# A minibinder against the helices of Pcc1

A leucine sits in the middle of our site, where two of the binder's helices converge. It belongs to our target, the transcription factor Pcc1 from Agaricomycotina.

Here is the target: MSEPDAQWHRIVVRIPFASHKHATIAKQTIEVDAELQPQAVKRQLDVDDDTLIGSFETLTVRLARLAVNSFLENIDLVARTLAEFGDDAERGSDKEPAASIPAASR

And here is the starting minibinder, 93 residues long: SIKALIDEEERGVREVVRALGLNPKSTRIVFRWFFLLMRAFLILVEPMGLEDDSPESERRQREILRVMREILLDQIGREAARARAEEAAAANN

Co-folded model of the target and the binder:
């Protein structure tokens, strides 16, 4: 059995959204940013039902706090946006509007 | 066009950053938030049916961007205050 002497700190943050689509939009928005310190911070984003799950492994507690704080800041911005427009995004997607046939509209 | 609207928003953010005199670290943070919001905007316009060039779609696009601008300006204000407090503390040590 290998010794658990790695100094990686593991934090999981779970953020409930109004729907699976809202959580997916949040994941898609946030995941675009590349990790700047991949040898020191590992991030994984998953959606489970209505919940966005941020999993972090970091070499130090300070890095964990910075990564989680940045994630929560990004979540706040996305959640405030979804509060204004998220219902419209769900309904519009169900209609398959002209936007899915752009050549026909031009 | 959507690209033109995003370029206009970016220019506005650059002016706010300059007017507030943000340090380079705070400036990088602000632009990370800006591009996060613009990514959310691009992801939202497709399911909302707003990707065409119609006047109605442009009106709605501008409404979303206005709300995002308000959110961002609020966040920028908090970052400016935090950075100013950090600099004042460092000057006292």
């Amino acid at each position: 059995m290998s010794e658990p002497d790695a100094q990686w700190h593991r934090i999981v943050v779970r953020i409930p959204f109004a729907s699976h689509k809202h959580a997916t939009i949040a994941k898609q928005t946030i995941e675009v940013d590349a990790e700047l310190q991949p040898q020191a911070v590992k991030r994984q984003l998953d959606v489970d039902d209505d919940t966005l799950i941020g999993s972090f492994e970091t070499l130090t507690v300070r890095l964990a706090r910075l990564a989680v704080n940045s994630f929560l800041e990004n979540i706040d911005l996305v959640a405030r946006t979804l509060a204004e427009f998220g219902d419209d995004a769900e309904r519009g997607s169900d209609k398959e509007p002209a936007a899915s046939i752009p050549a026909a509209s031009r | 066009s959507i690209k033109a609207l995003i370029d206009e928003e970016e220019r506005g953010v650059r002016e706010v950053v300059r007017a507030l005199g943000l340090n380079p670290k705070s400036t990088r943070i602000v632009f990370r938030w800006f591009f996060l919001l613009m990514r959310a905007f691009l992801i939202l316009v497709e399911p909302m049916g707003l990707e065409d060039d119609s006047p109605e779609s442009e009106r709605r696009q501008r409404e979303i961007l206005r709300v995002m601008r308000e959110i961002l300006l609020d966040q920028i204000g908090r970052e400016a205050a935090r950075a100013r407090a950090e600099e004042a503390a460092a000057a006292n040590n």

Every structure and binding change we discuss is a computational prediction, not an observation.

That leucine is target L77. The binder's helix 2 runs from it past target T29 and I25, while helix 3 follows target R80, T81 and F85. Each mutant is made from, and compared with, the best design so far: the parent sequence.

## The rim and core of the site

Relative to the parent sequence, P47→E/M68→Q is predicted to bind better. Binder P47, on helix 2, has a backbone hydrogen bond to target S93; glutamate trades it for a salt bridge to target K21. Position 68 touches target T81 either way. The charge pair is the likely benefit, though it isn't isolated. We keep both mutations.

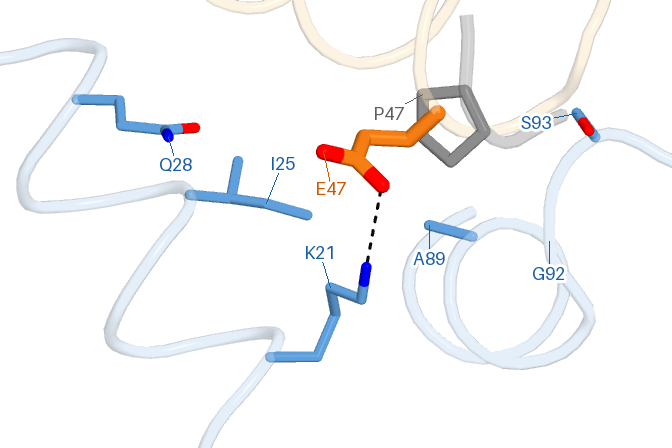
P47→E near target K21, A89 and S93, with the old side chain gray, the new one orange and target residues blue. Throughout, dashed lines are the polar contacts of just the one model drawn; the discussion ignores those that don't recur across predictions.

With V13→A/R18→K/F31→Y/Q75→R installed, we expect an inferior binder. The first three positions make no lasting target contact. On helix 3, R75 gains a salt bridge to target D76 but sits near the positive target R80, and binder L36 loses target I30. We can't blame any one mutation.

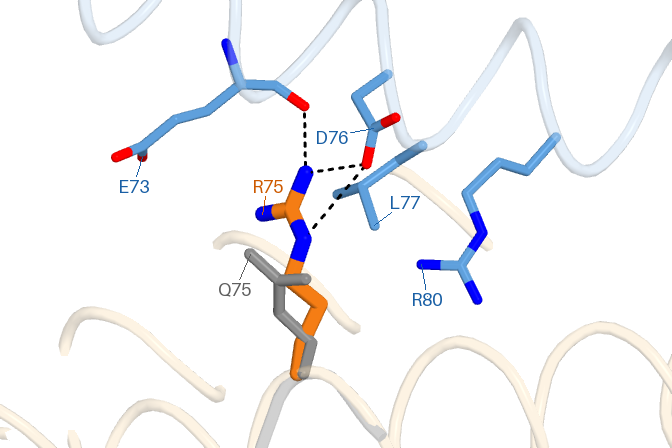
Q75→R among target E73, D76, L77 and R80.

L36→Q/D74→E: a worse binder, by prediction. Binder L36 nestles among target T29, I30, N74, L77 and V78, and glutamine retains only N74. Position 74 still pairs with target R80, so the cost probably comes from putting a polar amide in a largely hydrophobic pocket.

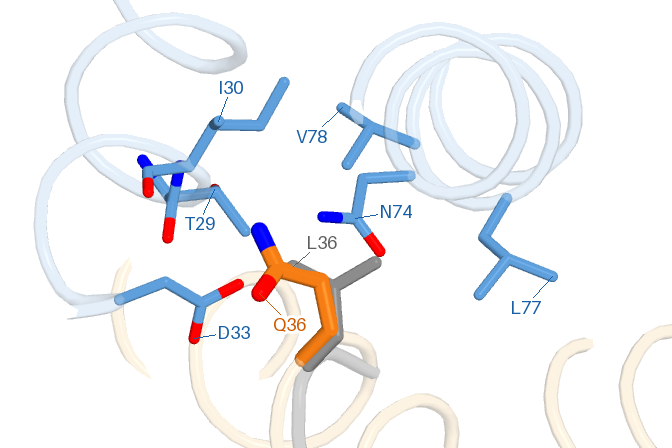
L36→Q with target T29, I30, N74, L77 and V78.

With G77→E in place, computed binding stays about level. This helix 3 position engages the target neither before nor after, and the parent sequence stands.

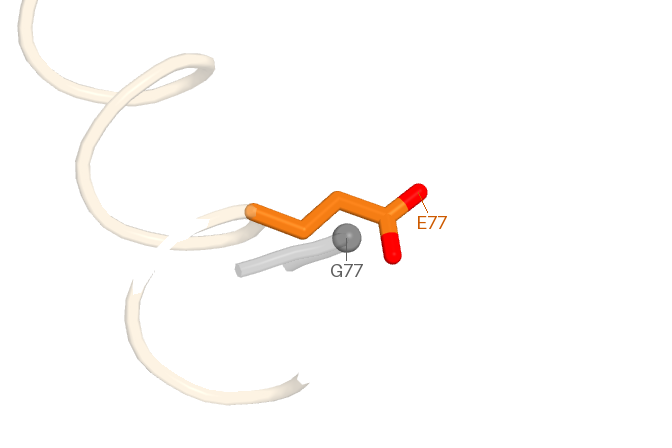
G77→E, with no target residue near enough to draw.

L44→M appears, in the model, to impair binding. Binder L44 grazes target I25, T81, L82, F85 and A89, while methionine settles against T81 and F85. Closer contact doesn't explain the loss, though ordering a more flexible side chain may carry a cost.

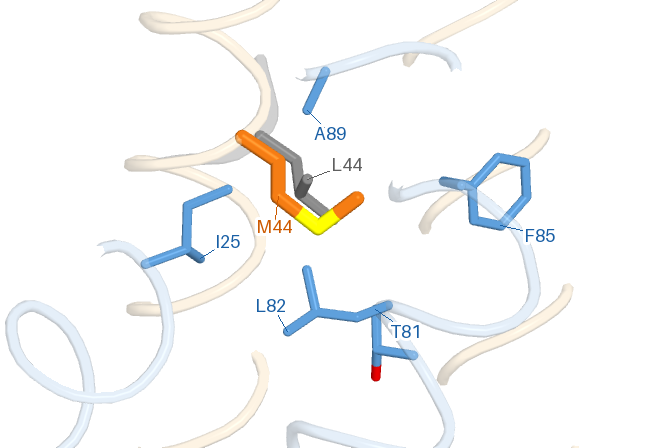
L44→M beside target T81, L82 and F85.

Relative to the parent sequence, E46→K is predicted to bind better. Neither side chain holds a target contact from this spot on helix 2. Reversing the charge might act at longer range, but that is a guess. K46 carries forward.

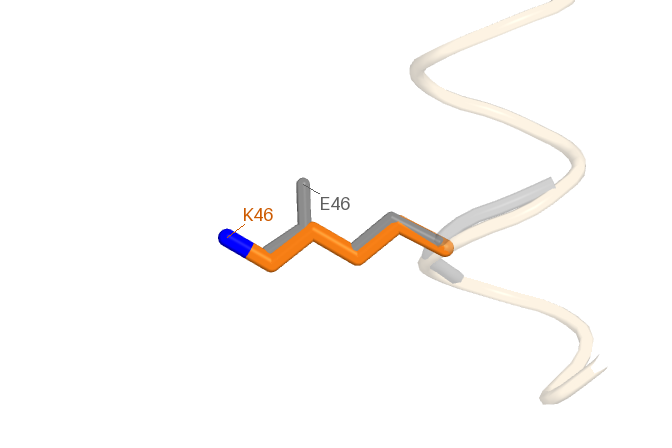
E46→K, with no target residue within drawing range.

With E47→P/Q68→M installed, we expect a far inferior binder. This undoes our first pair of mutations. Position 68 still meets target T81, but proline only brushes target K21, which again suggests that the salt bridge matters.

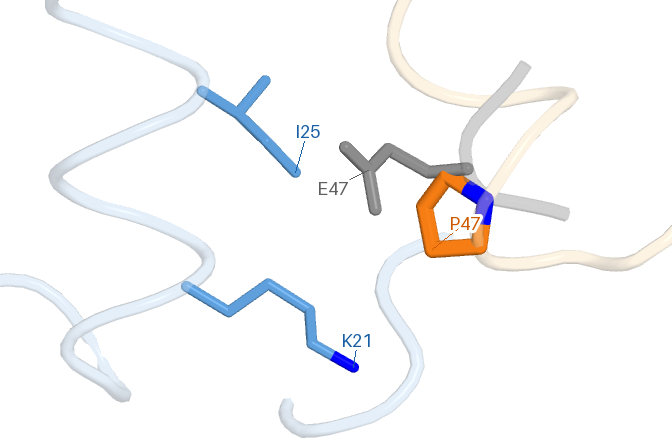
E47→P next to target K21 and I25.

## The faces around target T29 and R80

L36→G/A40→T/I71→G/Q75→R: a much worse binder, by prediction. The glycines strip away binder L36's pocket contacts and binder I71's packing against target R80, and binder D74 loses its salt bridge to that arginine. New polar contacts, from T40 to target T29 and from R75 to target E73 and D76, apparently can't compensate. Glycine may also weaken both helices.

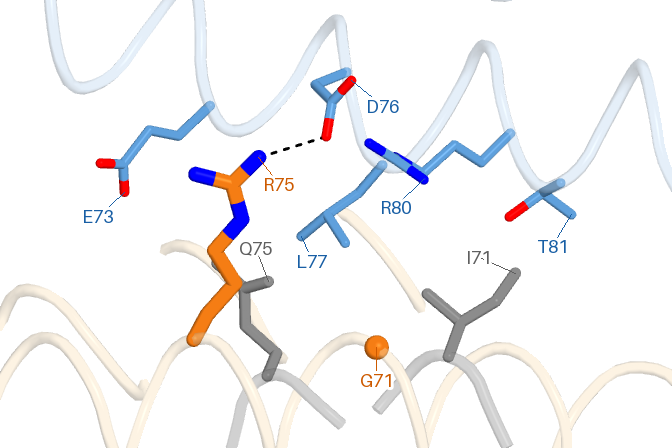
Q75→R and I71→G facing target E73, D76, L77 and R80.

With I71→K in place, computed binding falls sharply. The lysine leaves target R80 for L77 and a salt bridge with target D76, while binder D74 loses its pairing with R80. A compact, uncharged side chain may be what holds that arginine in position.

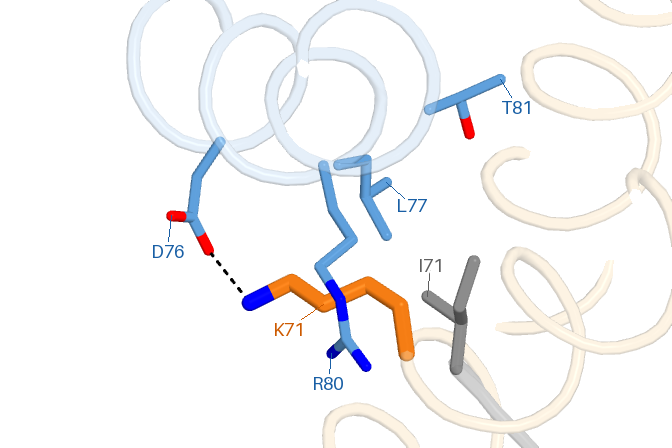
I71→K near target D76, L77 and R80.

A40→L/E47→P/E58→D/Q61→Y appears to have little effect on modelled binding. Binder A40 hardly reaches target T29, whereas leucine extends to target V78 and T81. Meanwhile, proline gives up the bridge to target K21, and positions 58 and 61 stay off the interface. A gain and a loss may be cancelling. We keep none of these.

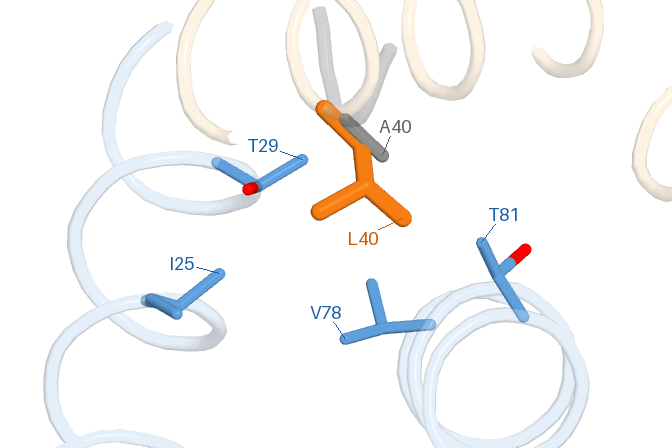
A40→L among target I25, T29, V78 and T81.

Relative to the parent sequence, W33→F/I43→M is predicted to bind worse. On helix 2, F33 keeps target L77 and adds E73, but M43 lets go of target T29. Farther off, binder M48 and R60 both lose target D88. Contacts gained elsewhere seem not to make up for this, and we can't separate the two mutations.

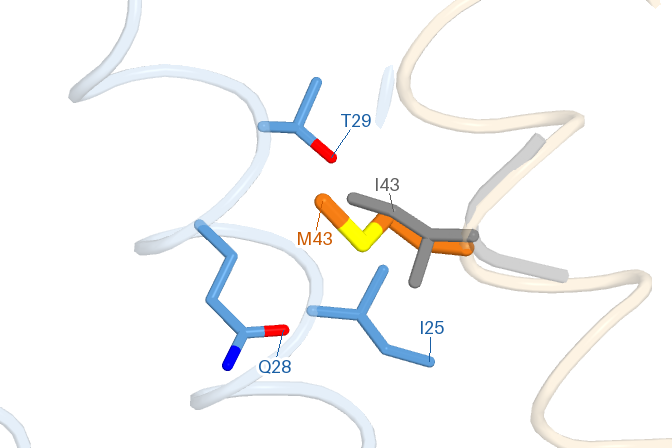
I43→M against target I25, Q28 and T29.

With V67→N installed, we expect a roughly equivalent binder. Both side chains lie against target E84 and F85, so this helix 3 position seems to tolerate a small polar group. Valine stays.

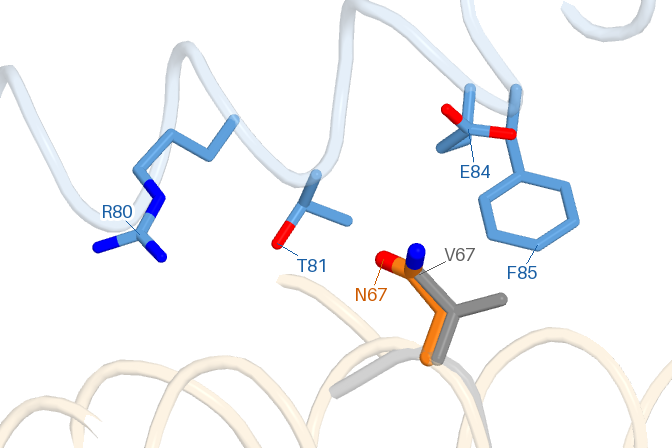
V67→N beside target E84 and F85.

I71→W: a far worse binder, by prediction. Tryptophan touches target R80 and T81, but binder Q68 loses T81 and binder D74 loses its bridge to R80. The large ring probably crowds its neighbours.

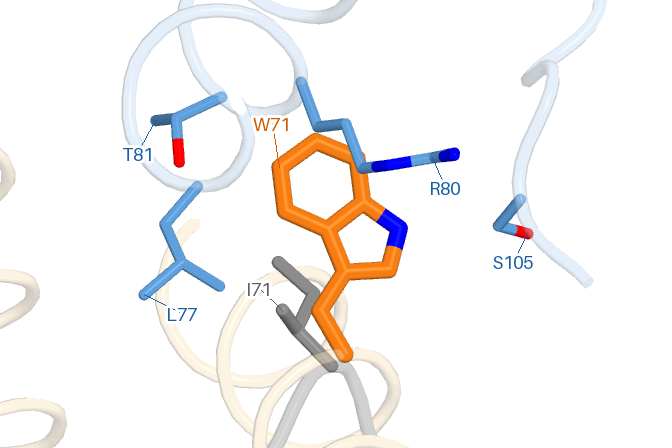
I71→W with target L77, R80 and T81.

With L44→M/E63→Y/I71→L/R78→W in place, computed binding drops steeply. M44 presses on target I25, T81, L82 and F85, Y63 hydrogen-bonds to target E84, and L71 keeps target R80, while W78 has no stable partner. Yet binder E47 loses its salt bridge, binder M48 loses target D88, and binder V67 loses target F85. Methionine at 44 is unfavourable alone, so it plausibly contributes.

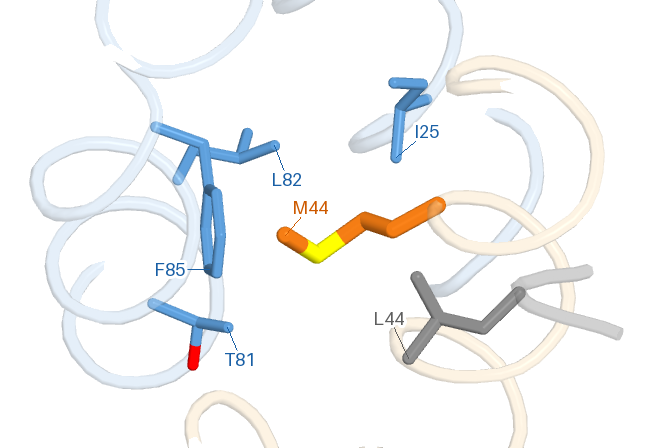
L44→M surrounded by target I25, T81, L82 and F85.

## The groove by target V78 and its flanks

A40→L/S54→T/E56→H/S57→N appears, in the model, to improve binding. Where alanine falls short, L40 spans target T29, V78 and T81. The other mutations, in the loop and early helix 3, make no persistent target contact. Filling a hydrophobic gap between two target helices is the likeliest explanation, although leucine isn't tested alone. All four join the parent sequence.

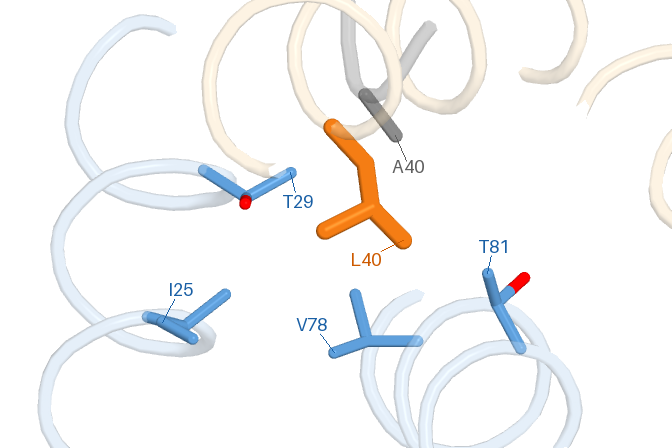
A40→L with target T29, V78 and T81.

Relative to this new parent sequence, L36→W is predicted to bind far worse. Tryptophan hydrogen-bonds to target D33 and keeps N74, but abandons target T29, I30 and L77. The ring seems too big for the pocket that leucine fills.

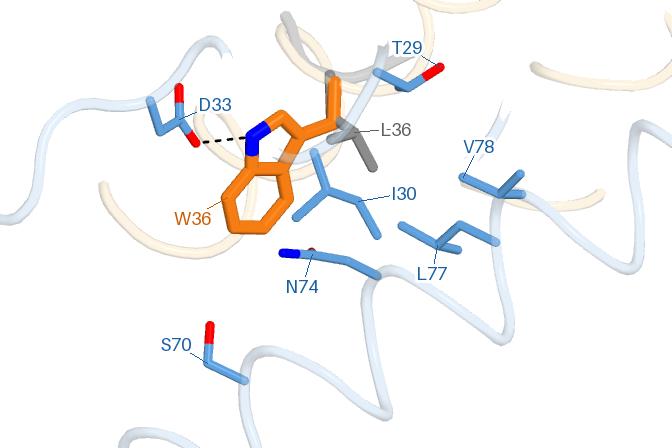
L36→W near target T29, I30, D33, N74 and L77.

With L40→Y/I43→M/E63→Q/I71→V installed, we expect a greatly inferior binder. Y40 keeps leucine's partners and adds target I25, but M43 loses target T29, Q63 drifts from target F85, and the shorter V71 loses target T81. Tyrosine may overfill the groove while packing thins elsewhere; we can't apportion the damage.

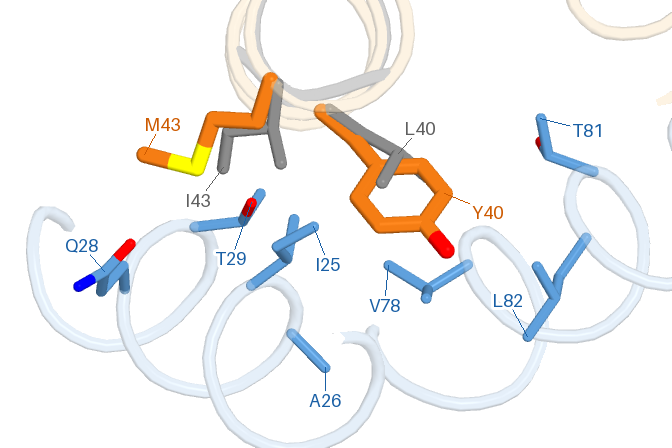
L40→Y and I43→M near target I25, T29, V78 and T81, with the old binder laid onto the new pose.

Q75→R: essentially no change in predicted binding. Arginine keeps glutamine's contact with target L77, and adds a salt bridge to target D76 and a hydrogen bond to the backbone of target E73. Perhaps these only repay the cost of shedding water. The result also suggests that this mutation alone doesn't explain the earlier losses that include it. Glutamine stays.

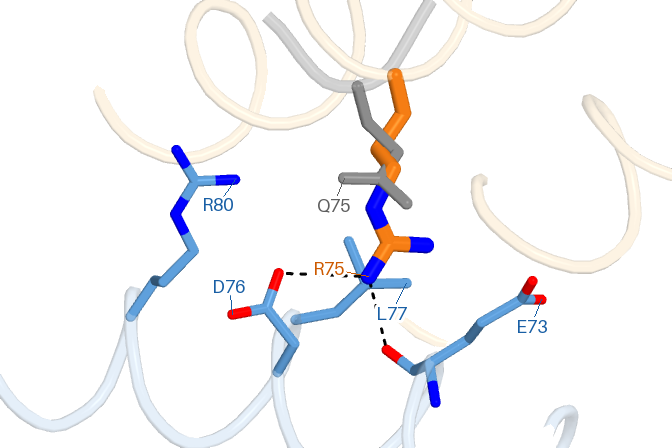
Q75→R alongside target E73, D76 and L77.

With L40→P/M48→T in place, computed binding falls a long way. Proline loses target V78 and T81, and threonine loses target F85 and D88. Binder L36, I43 and E47 shed contacts too, as we might expect if proline distorts the middle of helix 2, though either mutation could be costly.

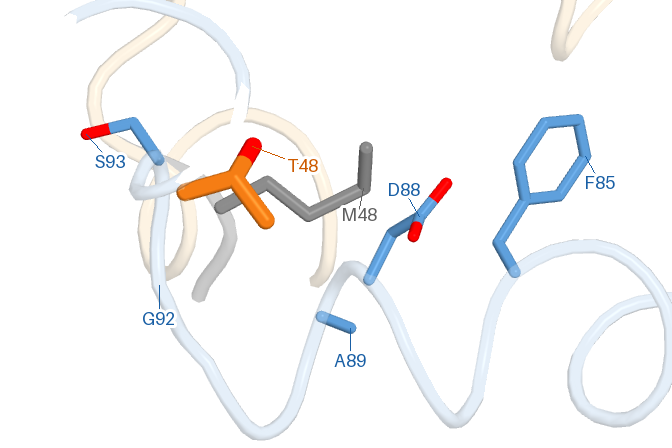
M48→T by target F85, D88 and A89.

## The whole interface

Our best design carries A40→L/E46→K/P47→E/S54→T/E56→H/S57→N/M68→Q. It is predicted to bind far better than the start, and its interface is modelled with confidence.

Here is its sequence: SIKALIDEEERGVREVVRALGLNPKSTRIVFRWFFLLMRLFLILVKEMGLEDDTPHNERRQREILRVQREILLDQIGREAARARAEEAAAANN

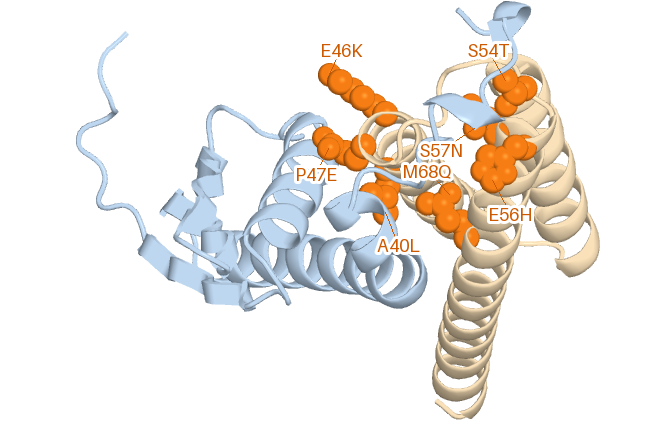
The final complex, with the target pale blue, the binder pale orange and the side chains that differ from the start as orange spheres.

So what does Pcc1 want? The predictions favor a core of medium-sized aliphatic side chains: binder L36 in the pocket by target I30 and L77, binder L40 reaching target V78 and T81, and binder I71 against target R80. They prefer leucine to methionine at binder position 44. Binder W33, I43 and M48 extend this surface, though the evidence for them comes only from combined mutations.

Around the core, they favor keeping the charge pairs of binder E47 with target K21, binder D74 with target R80, and binder R60 with target D88. Lysine is preferred to glutamate at binder position 46, while 67, 75 and 77 tolerate the substitutions tried.

They argue against large aromatics, polar side chains, glycine and proline at the core positions, and against buying a new hydrogen bond or salt bridge at the price of well-fitted packing.